Minibinder variants against a DUF1146 domain-containing protein

The target is a DUF1146 domain-containing protein from Enterococcaceae.

Target sequence: MSVFGVDALVRIMSHFVFIYLTFWAINSLRLDILFKKGIQYDRQIKLAYVFLSVAIGFQVSNFFLEVIFLVRNFFEGMIV

Starting binder: NEEERRREREEARREIEEDFEEALGVLKAFAEFQELYIKYDSAKLPGPIGELQAKPLGKILEILVKILEKIMDAIYELQLKIVDAIYD

Predicted structure:
């Protein structure tokens, strides 16, 4: 059993969790109400939500993991 | 009519609450998973050293989760305001 497997699982899980949370947050803003008069772009608006959620969620996940990783490395460096 | 509009508003508000509770549940489940990972990773070090690492990491995780929870609460309140404005 590889230690890389556990780290990779944590990263993947974090990415999906934050992408989901970002999608929830964007949907709650009801941006589709602002685009009501452009109803012919409904599919394009939905696709834009998905891409925006992936882009923002990925960055938020990386920030979250980076903070934890840096703190961990700090304490490991102190030991040496 | 007004009774039907009131019913639709209450249904929309209930759906928003359910989505929020689901999202909050996902965050809390992830936080619990991340806490277990911190304990697992810290256990690879000699016991006293692992304990020195695990406590600060747990605190950082708690702070980050609390900040996220506050942001989610604000978004939830905004969503309720939007629904109330639509069905005014």
């Amino acid at each position: 059993m590889s230690v890389f497997g556990v780290d990779a699982l944590v990263r993947i899980m974090s990415h999906f969790v934050f992408i989901y949370l970002t999608f929830w947050a964007i949907n709650s803003l009801r941006l589709d109400i602002l685009f009501k008069k452009g109803i012919q772009y409904d599919r394009q608006i939905k696709l834009a939500y998905v891409f925006l959620s992936v882009a923002i969620g990925f960055q938020v996940s990386n920030f979250f993991l980076e903070v934890i990783f840096l703190v961990r490395n700090f304490f490991e460096g102190m030991i040496v | 009519n007004e009774e039907e509009r009131r019913r639709e508003r209450e249904e929309a508000r209930r759906e928003i609450e359910e989505d929020f509770e689901e999202a909050l549940g996902v965050l809390k489940a992830f936080a619990e998973f991340q806490e277990l990972y911190i304990k697992y990773d810290s256990a690879k070090l000699p016991g006293p050293i692992g304990e020195l690492q695990a406590k600060p990491l747990g605190k950082i995780l708690e702070i980050l989760v609390k900040i996220l929870e506050k942001i989610m609460d604000a978004i939830y309140e905004l969503q309720l305001k939007i629904v109330d404005a639509i069905y005014d």

All structures and binding outcomes here come from a model's predictions for each variant, not from measurement.

The first variant is Q79H/I86D, on the binder's second helix, where Gln79 rests against target Ser28 and Ile86 against target Ile33. Predicted binding is improved, and this becomes the incumbent, the best design so far and the base for further changes. His79 reaches target Arg30 as well as Ser28, while Asp86 trades the Ile33 contact for a salt bridge to Arg30. Engaging this loop arginine may be what helps, but the variant cannot separate the two changes.

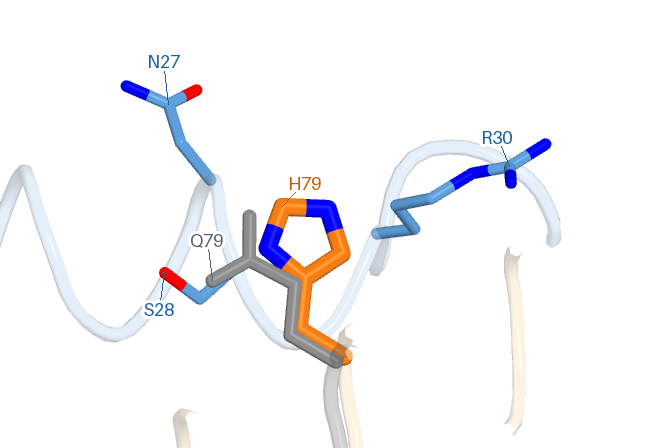
Q79H, with the old side chain in gray, the new one in orange, and target Asn27, Ser28 and Arg30 in blue. These views use one predicted model apiece and draw its polar contacts as dashes; a bond that most other predictions lack is treated as absent in the text.

P56V replaces a second-helix proline that lies against target Phe75. The variant scores above the incumbent and takes its place. Val56 keeps that contact, binder Ile49 joins it on Phe75, and binder Pro46 meets target Ile79, although binder Ile60 leaves target Val71. Valine has the backbone NH that proline lacks, so it probably allows a more regular helix while still offering the ring a nonpolar surface.

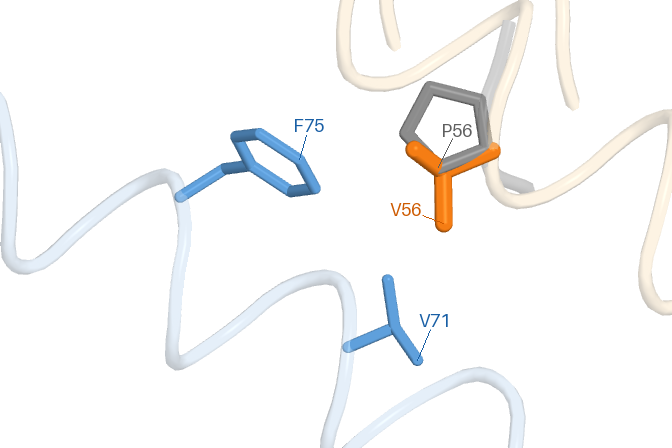
P56V beside target Val71 and Phe75.

Q53E puts a negative charge on a binder side chain that touches target Arg72 and Phe75. Predicted binding is unchanged, and Gln53 stays. Glu53 touches the same residues but forms no salt bridge with the arginine, which suggests that it simply fills the same space as the similarly shaped glutamine.

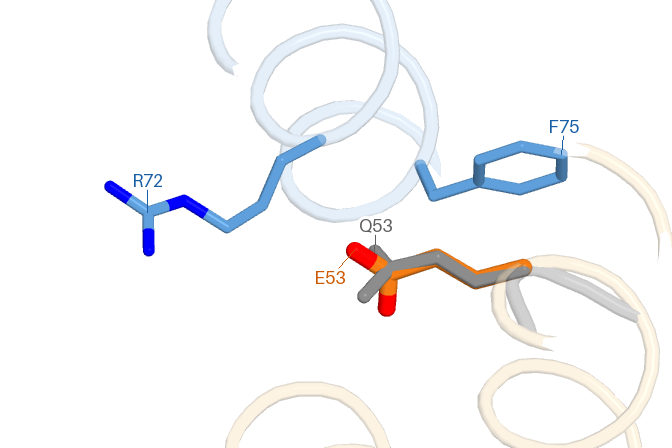
Q53E with target Arg72 and Phe75.

L52F/L64F enlarges two binder leucines, Leu52 against target Phe75 and Leu64 against target Phe64. The pair scores about level with the incumbent and is not kept. Both new rings retain the old partners, and binder Phe64 also extends to target Phe18. Leucine appears to cover these aromatic patches well enough already.

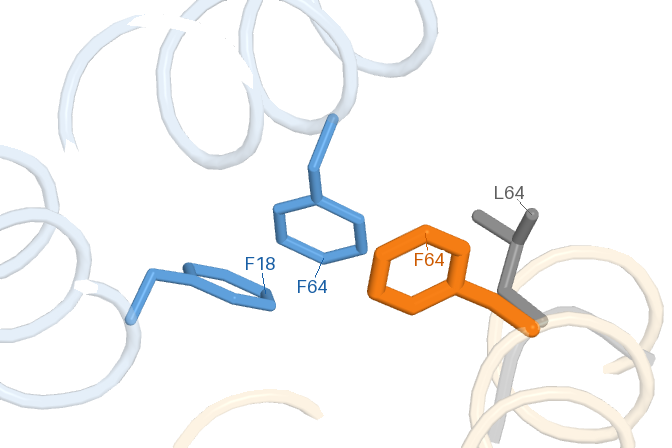
Binder change L64F near target Phe18 and Phe64.

Q53Y places an aromatic ring where binder Gln53 meets target Arg72 and Phe75. It is expected to bind about as well as the incumbent, which remains in place. Tyr53 adds a contact with target Val71, while binder Lys44 now sits near the like charge of target Arg72. These effects may offset each other, or the position may just be tolerant.

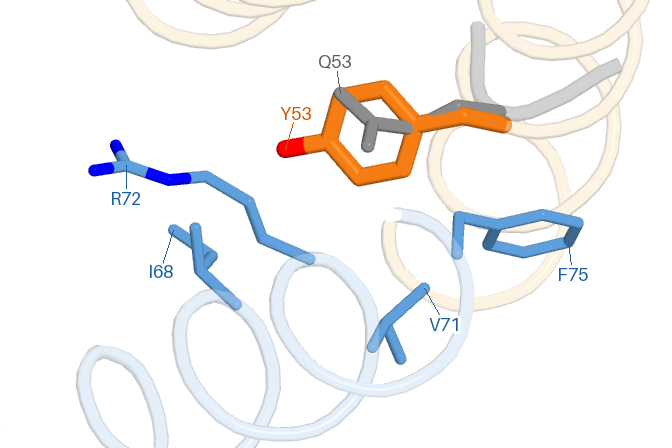
Q53Y among target Ile68, Val71, Arg72 and Phe75.

Y37F/I75K alters both binder helices. On the first, Tyr37 lies against target Val6 and Val10 and hydrogen bonds to Asp7 and Arg72. On the second, Ile75 touches target Trp24, Ala25 and Leu29. Predicted binding is reduced, and neither change is kept. Phe37 holds the valines and adds target Phe69, but has no hydroxyl for the hydrogen bonds. Lys75 bonds to the backbone of target Trp24 and exchanges Leu29 for Ser28. The missing hydroxyl or the charge on a largely nonpolar patch could each account for the loss.

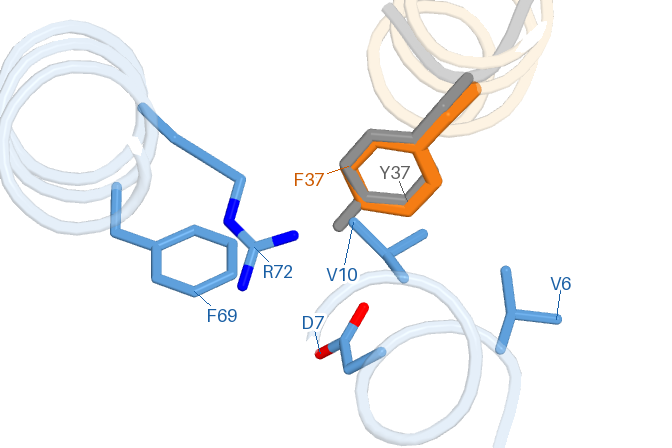
Y37F with target Val6, Asp7, Val10, Phe69 and Arg72.

In P46Y/V83Y, tyrosines replace binder Pro46, a loop residue touching target Ile79, and binder Val83, which only grazes target Arg30 from the second helix. The variant scores below the incumbent and is set aside. Neither tyrosine finds a lasting partner, and binder Tyr40 loses target Val6. The proline may help shape the loop, though its replacement is not tested alone.

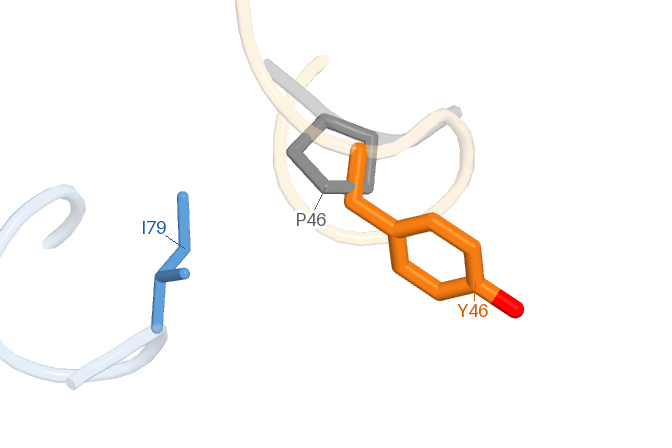
P46Y and target Ile79.

K44L/L78E removes a charge from the binder's first helix, where Lys44 touches target Val3, and adds one to the second, where Leu78 brushes target Leu29. Predicted binding is about the same, so the incumbent stands. Leu44 makes only glancing contact with target Met1, and binder Tyr40 loses Val6, while binder Glu78 and Ile82 settle against Leu29. A small gain at one end of the interface may balance a small loss at the other.

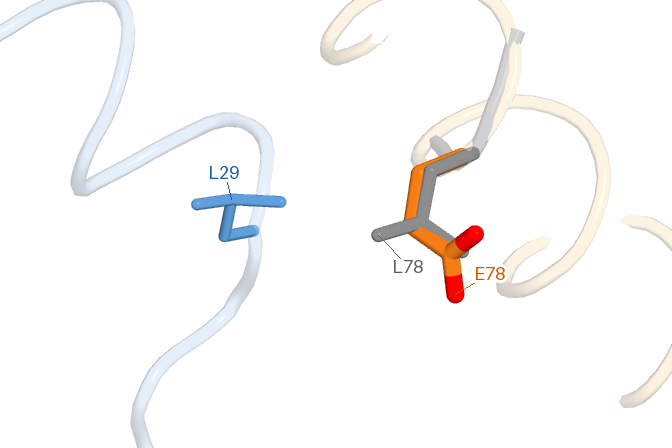
L78E next to target Leu29.

A23M/D41P changes the first helix. Binder Ala23 sits against target Tyr20 and Trp24, and binder Asp41 forms a salt bridge with target Arg72 while lying near the like charge of target Asp7. This variant is expected to be a weaker binder and is dropped. Met23 adds target Leu21, but binder Leu27 loses that residue and binder Val26 loses target Val17. Pro41 has no stable contact. Methionine may crowd its neighbours away from the target, proline may distort the helix, or both.

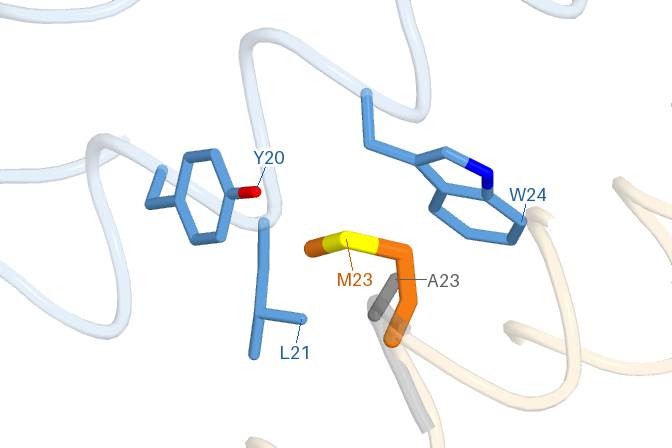
A23M against target Tyr20, Leu21 and Trp24.

D41G on its own removes the binder side chain that pairs with target Arg72 near Asp7. Predicted binding is unchanged, and Asp41 is retained. Gly41 makes no lasting contact, so the salt bridge seems dispensable, perhaps because repulsion from Asp7 goes with it. The loss with A23M/D41P therefore more likely reflects proline's backbone or methionine's bulk than the missing charge.

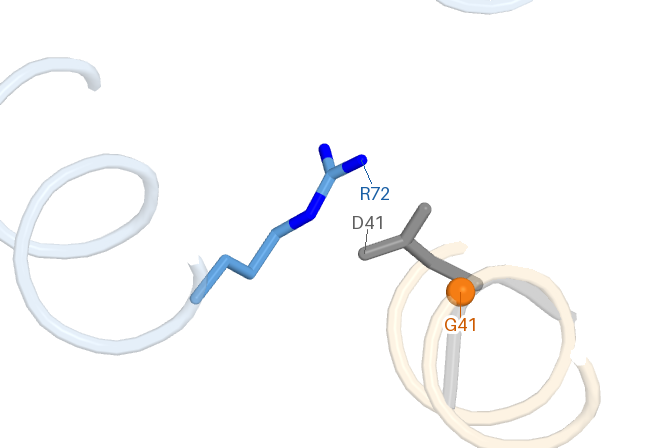
D41G and target Arg72.

Q53E/H79Q combines the glutamate beside target Arg72 and Phe75 with a return to glutamine at binder position 79, where the incumbent's histidine touches target Ser28. It scores below the incumbent and is not carried forward. Glu53 keeps only Phe75, Gln79 still touches Ser28, and binder Met72 loses target Leu21. Since Q53E alone is neutral on the same background, removing the histidine is the likely cause, although the contacts at position 79 do not show why.

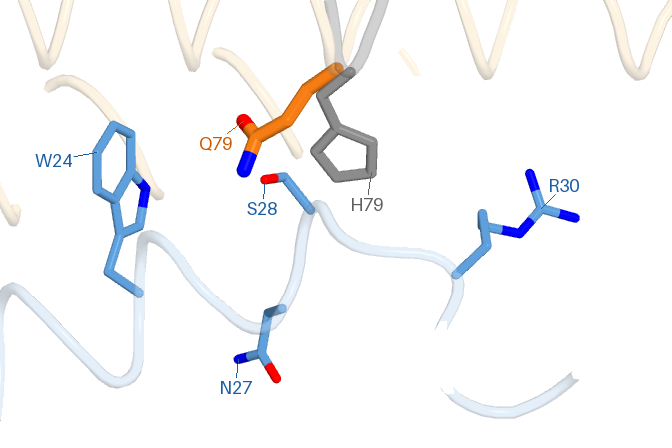
H79Q with target Trp24, Asn27, Ser28 and Arg30.

Q34L/D86I makes two binder positions nonpolar. Gln34, on the first helix, lies against target Phe64, and Asp86 holds the salt bridge to target Arg30. The variant is expected to be a stronger binder and becomes the incumbent. Leu34 stays on Phe64, and Ile86 regains target Ile33. Binder Tyr37, Ile60 and His79 pick up target Phe69, Val71 and Arg30 respectively, while some contacts lapse, including the salt bridge from binder Asp41. Leucine plausibly suits the aromatic surface better than a polar amide does, but neither change is isolated. The salt bridge at position 86 appears unnecessary here.

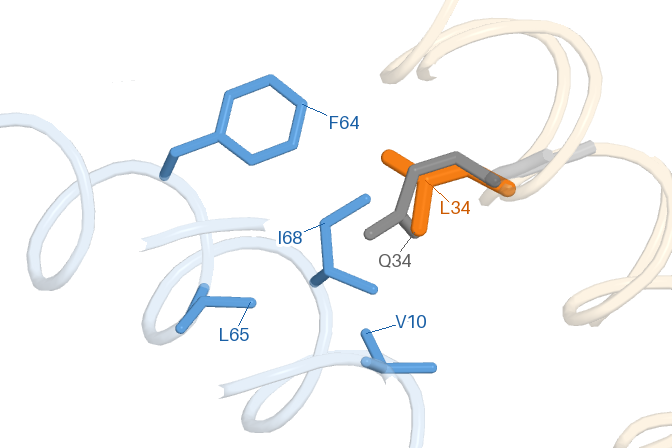
Q34L among target Val10, Phe64, Leu65 and Ile68.

H79Q/Y87D replaces binder His79, now touching target Ser28 and Arg30, and binder Tyr87, which has no regular partner at the end of the second helix. Predicted binding is reduced, leaving the incumbent in place. Gln79 hydrogen bonds to Ser28, but both it and binder Ile82 lose Arg30. Asp87 stays clear of the target. The loosened contact with the target loop is a plausible cause, though an effect of the new charge cannot be excluded.

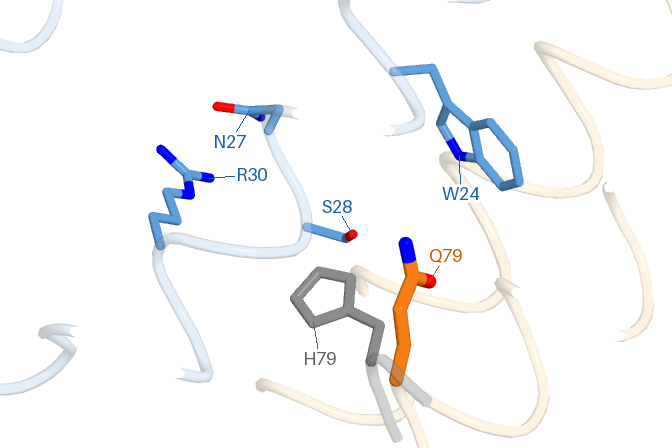
H79Q beside target Ser28 and Arg30, with Trp24 and Asn27 also drawn.

M72V shortens a second-helix side chain that spans target Leu21 and Trp24. It scores level with the incumbent, and Met72 stays. Val72 keeps Trp24 but no longer reaches Leu21, suggesting that the extra length contributes little.

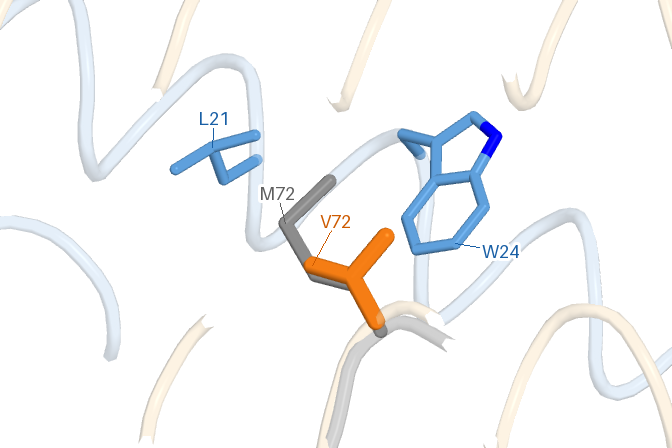
M72V with target Leu21 and Trp24.

Q53E is now made on the incumbent carrying Leu34, in which binder Gln53 still touches target Arg72 and Phe75. There is no real difference in predicted binding, and the change is not adopted. Glu53 contacts only Phe75. Placing an acid near an arginine evidently does not ensure that the two pair up.

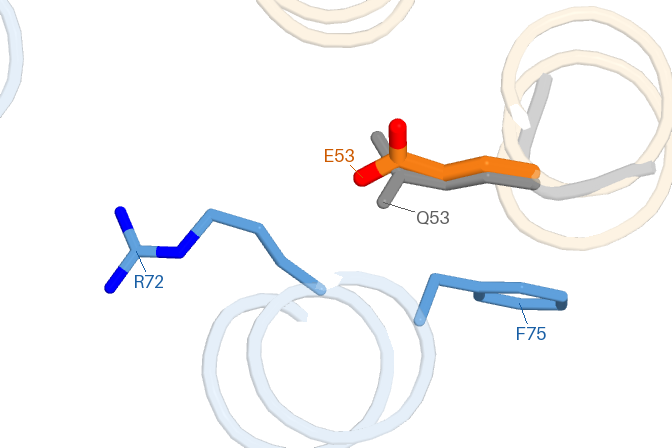
Q53E near target Arg72 and Phe75.

K44I/H79N exchanges binder Lys44, which rests on target Val3, and binder His79, which rests on target Ser28 and Arg30. The result is expected to be a weaker binder and is discarded. Ile44 only skims Val3. Asn79 hydrogen bonds to the backbone of Ser28, but Arg30 again loses contact with binder positions 79 and 82. With K44L tolerated in an earlier pair, suspicion falls mainly on position 79, where a small amide may be a poor substitute for the histidine ring.

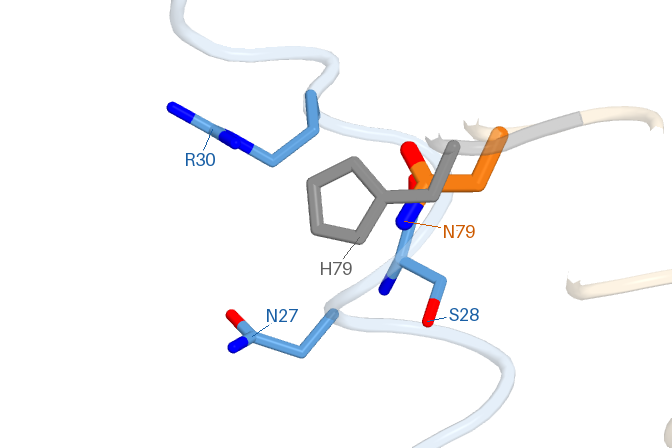
H79N with target Asn27, Ser28 and Arg30.

F20W/L61Y adds bulk to both binder helices, where Phe20 lies against target Trp24 and Leu61 just reaches target Phe64. The variant scores below the incumbent and is not kept. Trp20 stays on Trp24, Tyr61 makes fuller contact with Phe64, and binder Asp41 recovers its salt bridge. However, binder Tyr37 loses target Phe69 and binder Ile60 loses target Val71. One or both larger rings may shift the helices enough to disturb packing elsewhere.

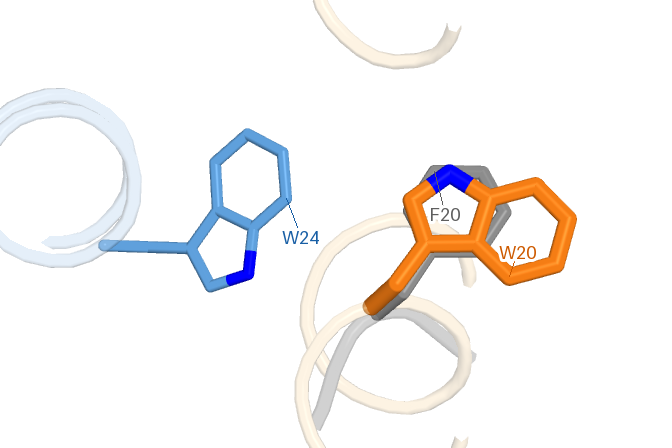
F20W against target Trp24.

The best design overall is the incumbent from Q34L/D86I. It differs from the start by Q34L/P56V/Q79H, with position 86 back at isoleucine. It scores far above the starting binder, and its interface is predicted with confidence.

Final binder: NEEERRREREEARREIEEDFEEALGVLKAFAEFLELYIKYDSAKLPGPIGELQAKVLGKILEILVKILEKIMDAIYELHLKIVDAIYD

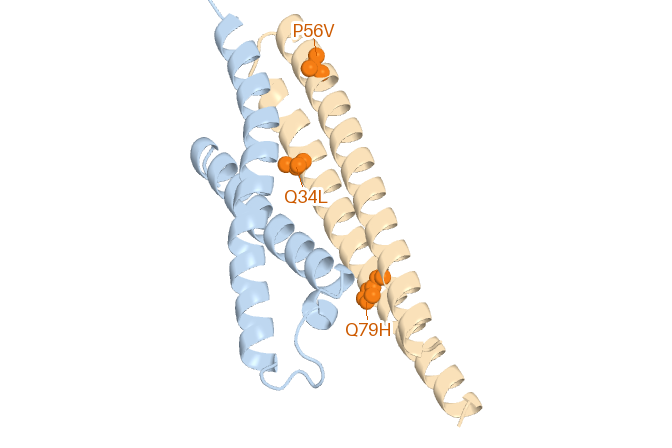
The final complex, with the target in pale blue, the binder in pale orange and the side chains that differ from the start as orange spheres.

The predictions favor two binder helices that present a mostly nonpolar face to this target. On the first, Phe20, Ala23, Val26 and Leu27 cover the target from Val17 to Trp24, Phe30 and Phe33 lie around target Met13, and Leu34 meets target Phe64. Binder Tyr37 combines packing with hydrogen bonds to target Asp7 and Arg72. On the second helix, aliphatic residues at 49, 52, 56, 57 and 60 cover target Ile68, Val71 and Phe75, with valine preferred to proline at 56. Binder Met72 and Ile75 meet target Trp24, and Ile86 meets target Ile33. Histidine is favored at binder position 79, beside target Ser28 and Arg30: every variant that replaces it scores lower, although each also carries a second change.

Binder positions 41, 53 and 72 tolerate the single changes tried, and salt bridges to the target's arginines bring no consistent predicted benefit. Nor do larger aromatics, which are neutral at 52, 53 and 64 and accompany losses as the pairs at 20 and 61 and at 46 and 83. On the evidence of paired changes only, the predictions also argue against removing the Tyr37 hydroxyl, charging position 75, enlarging Ala23 or putting proline into the helix at 41.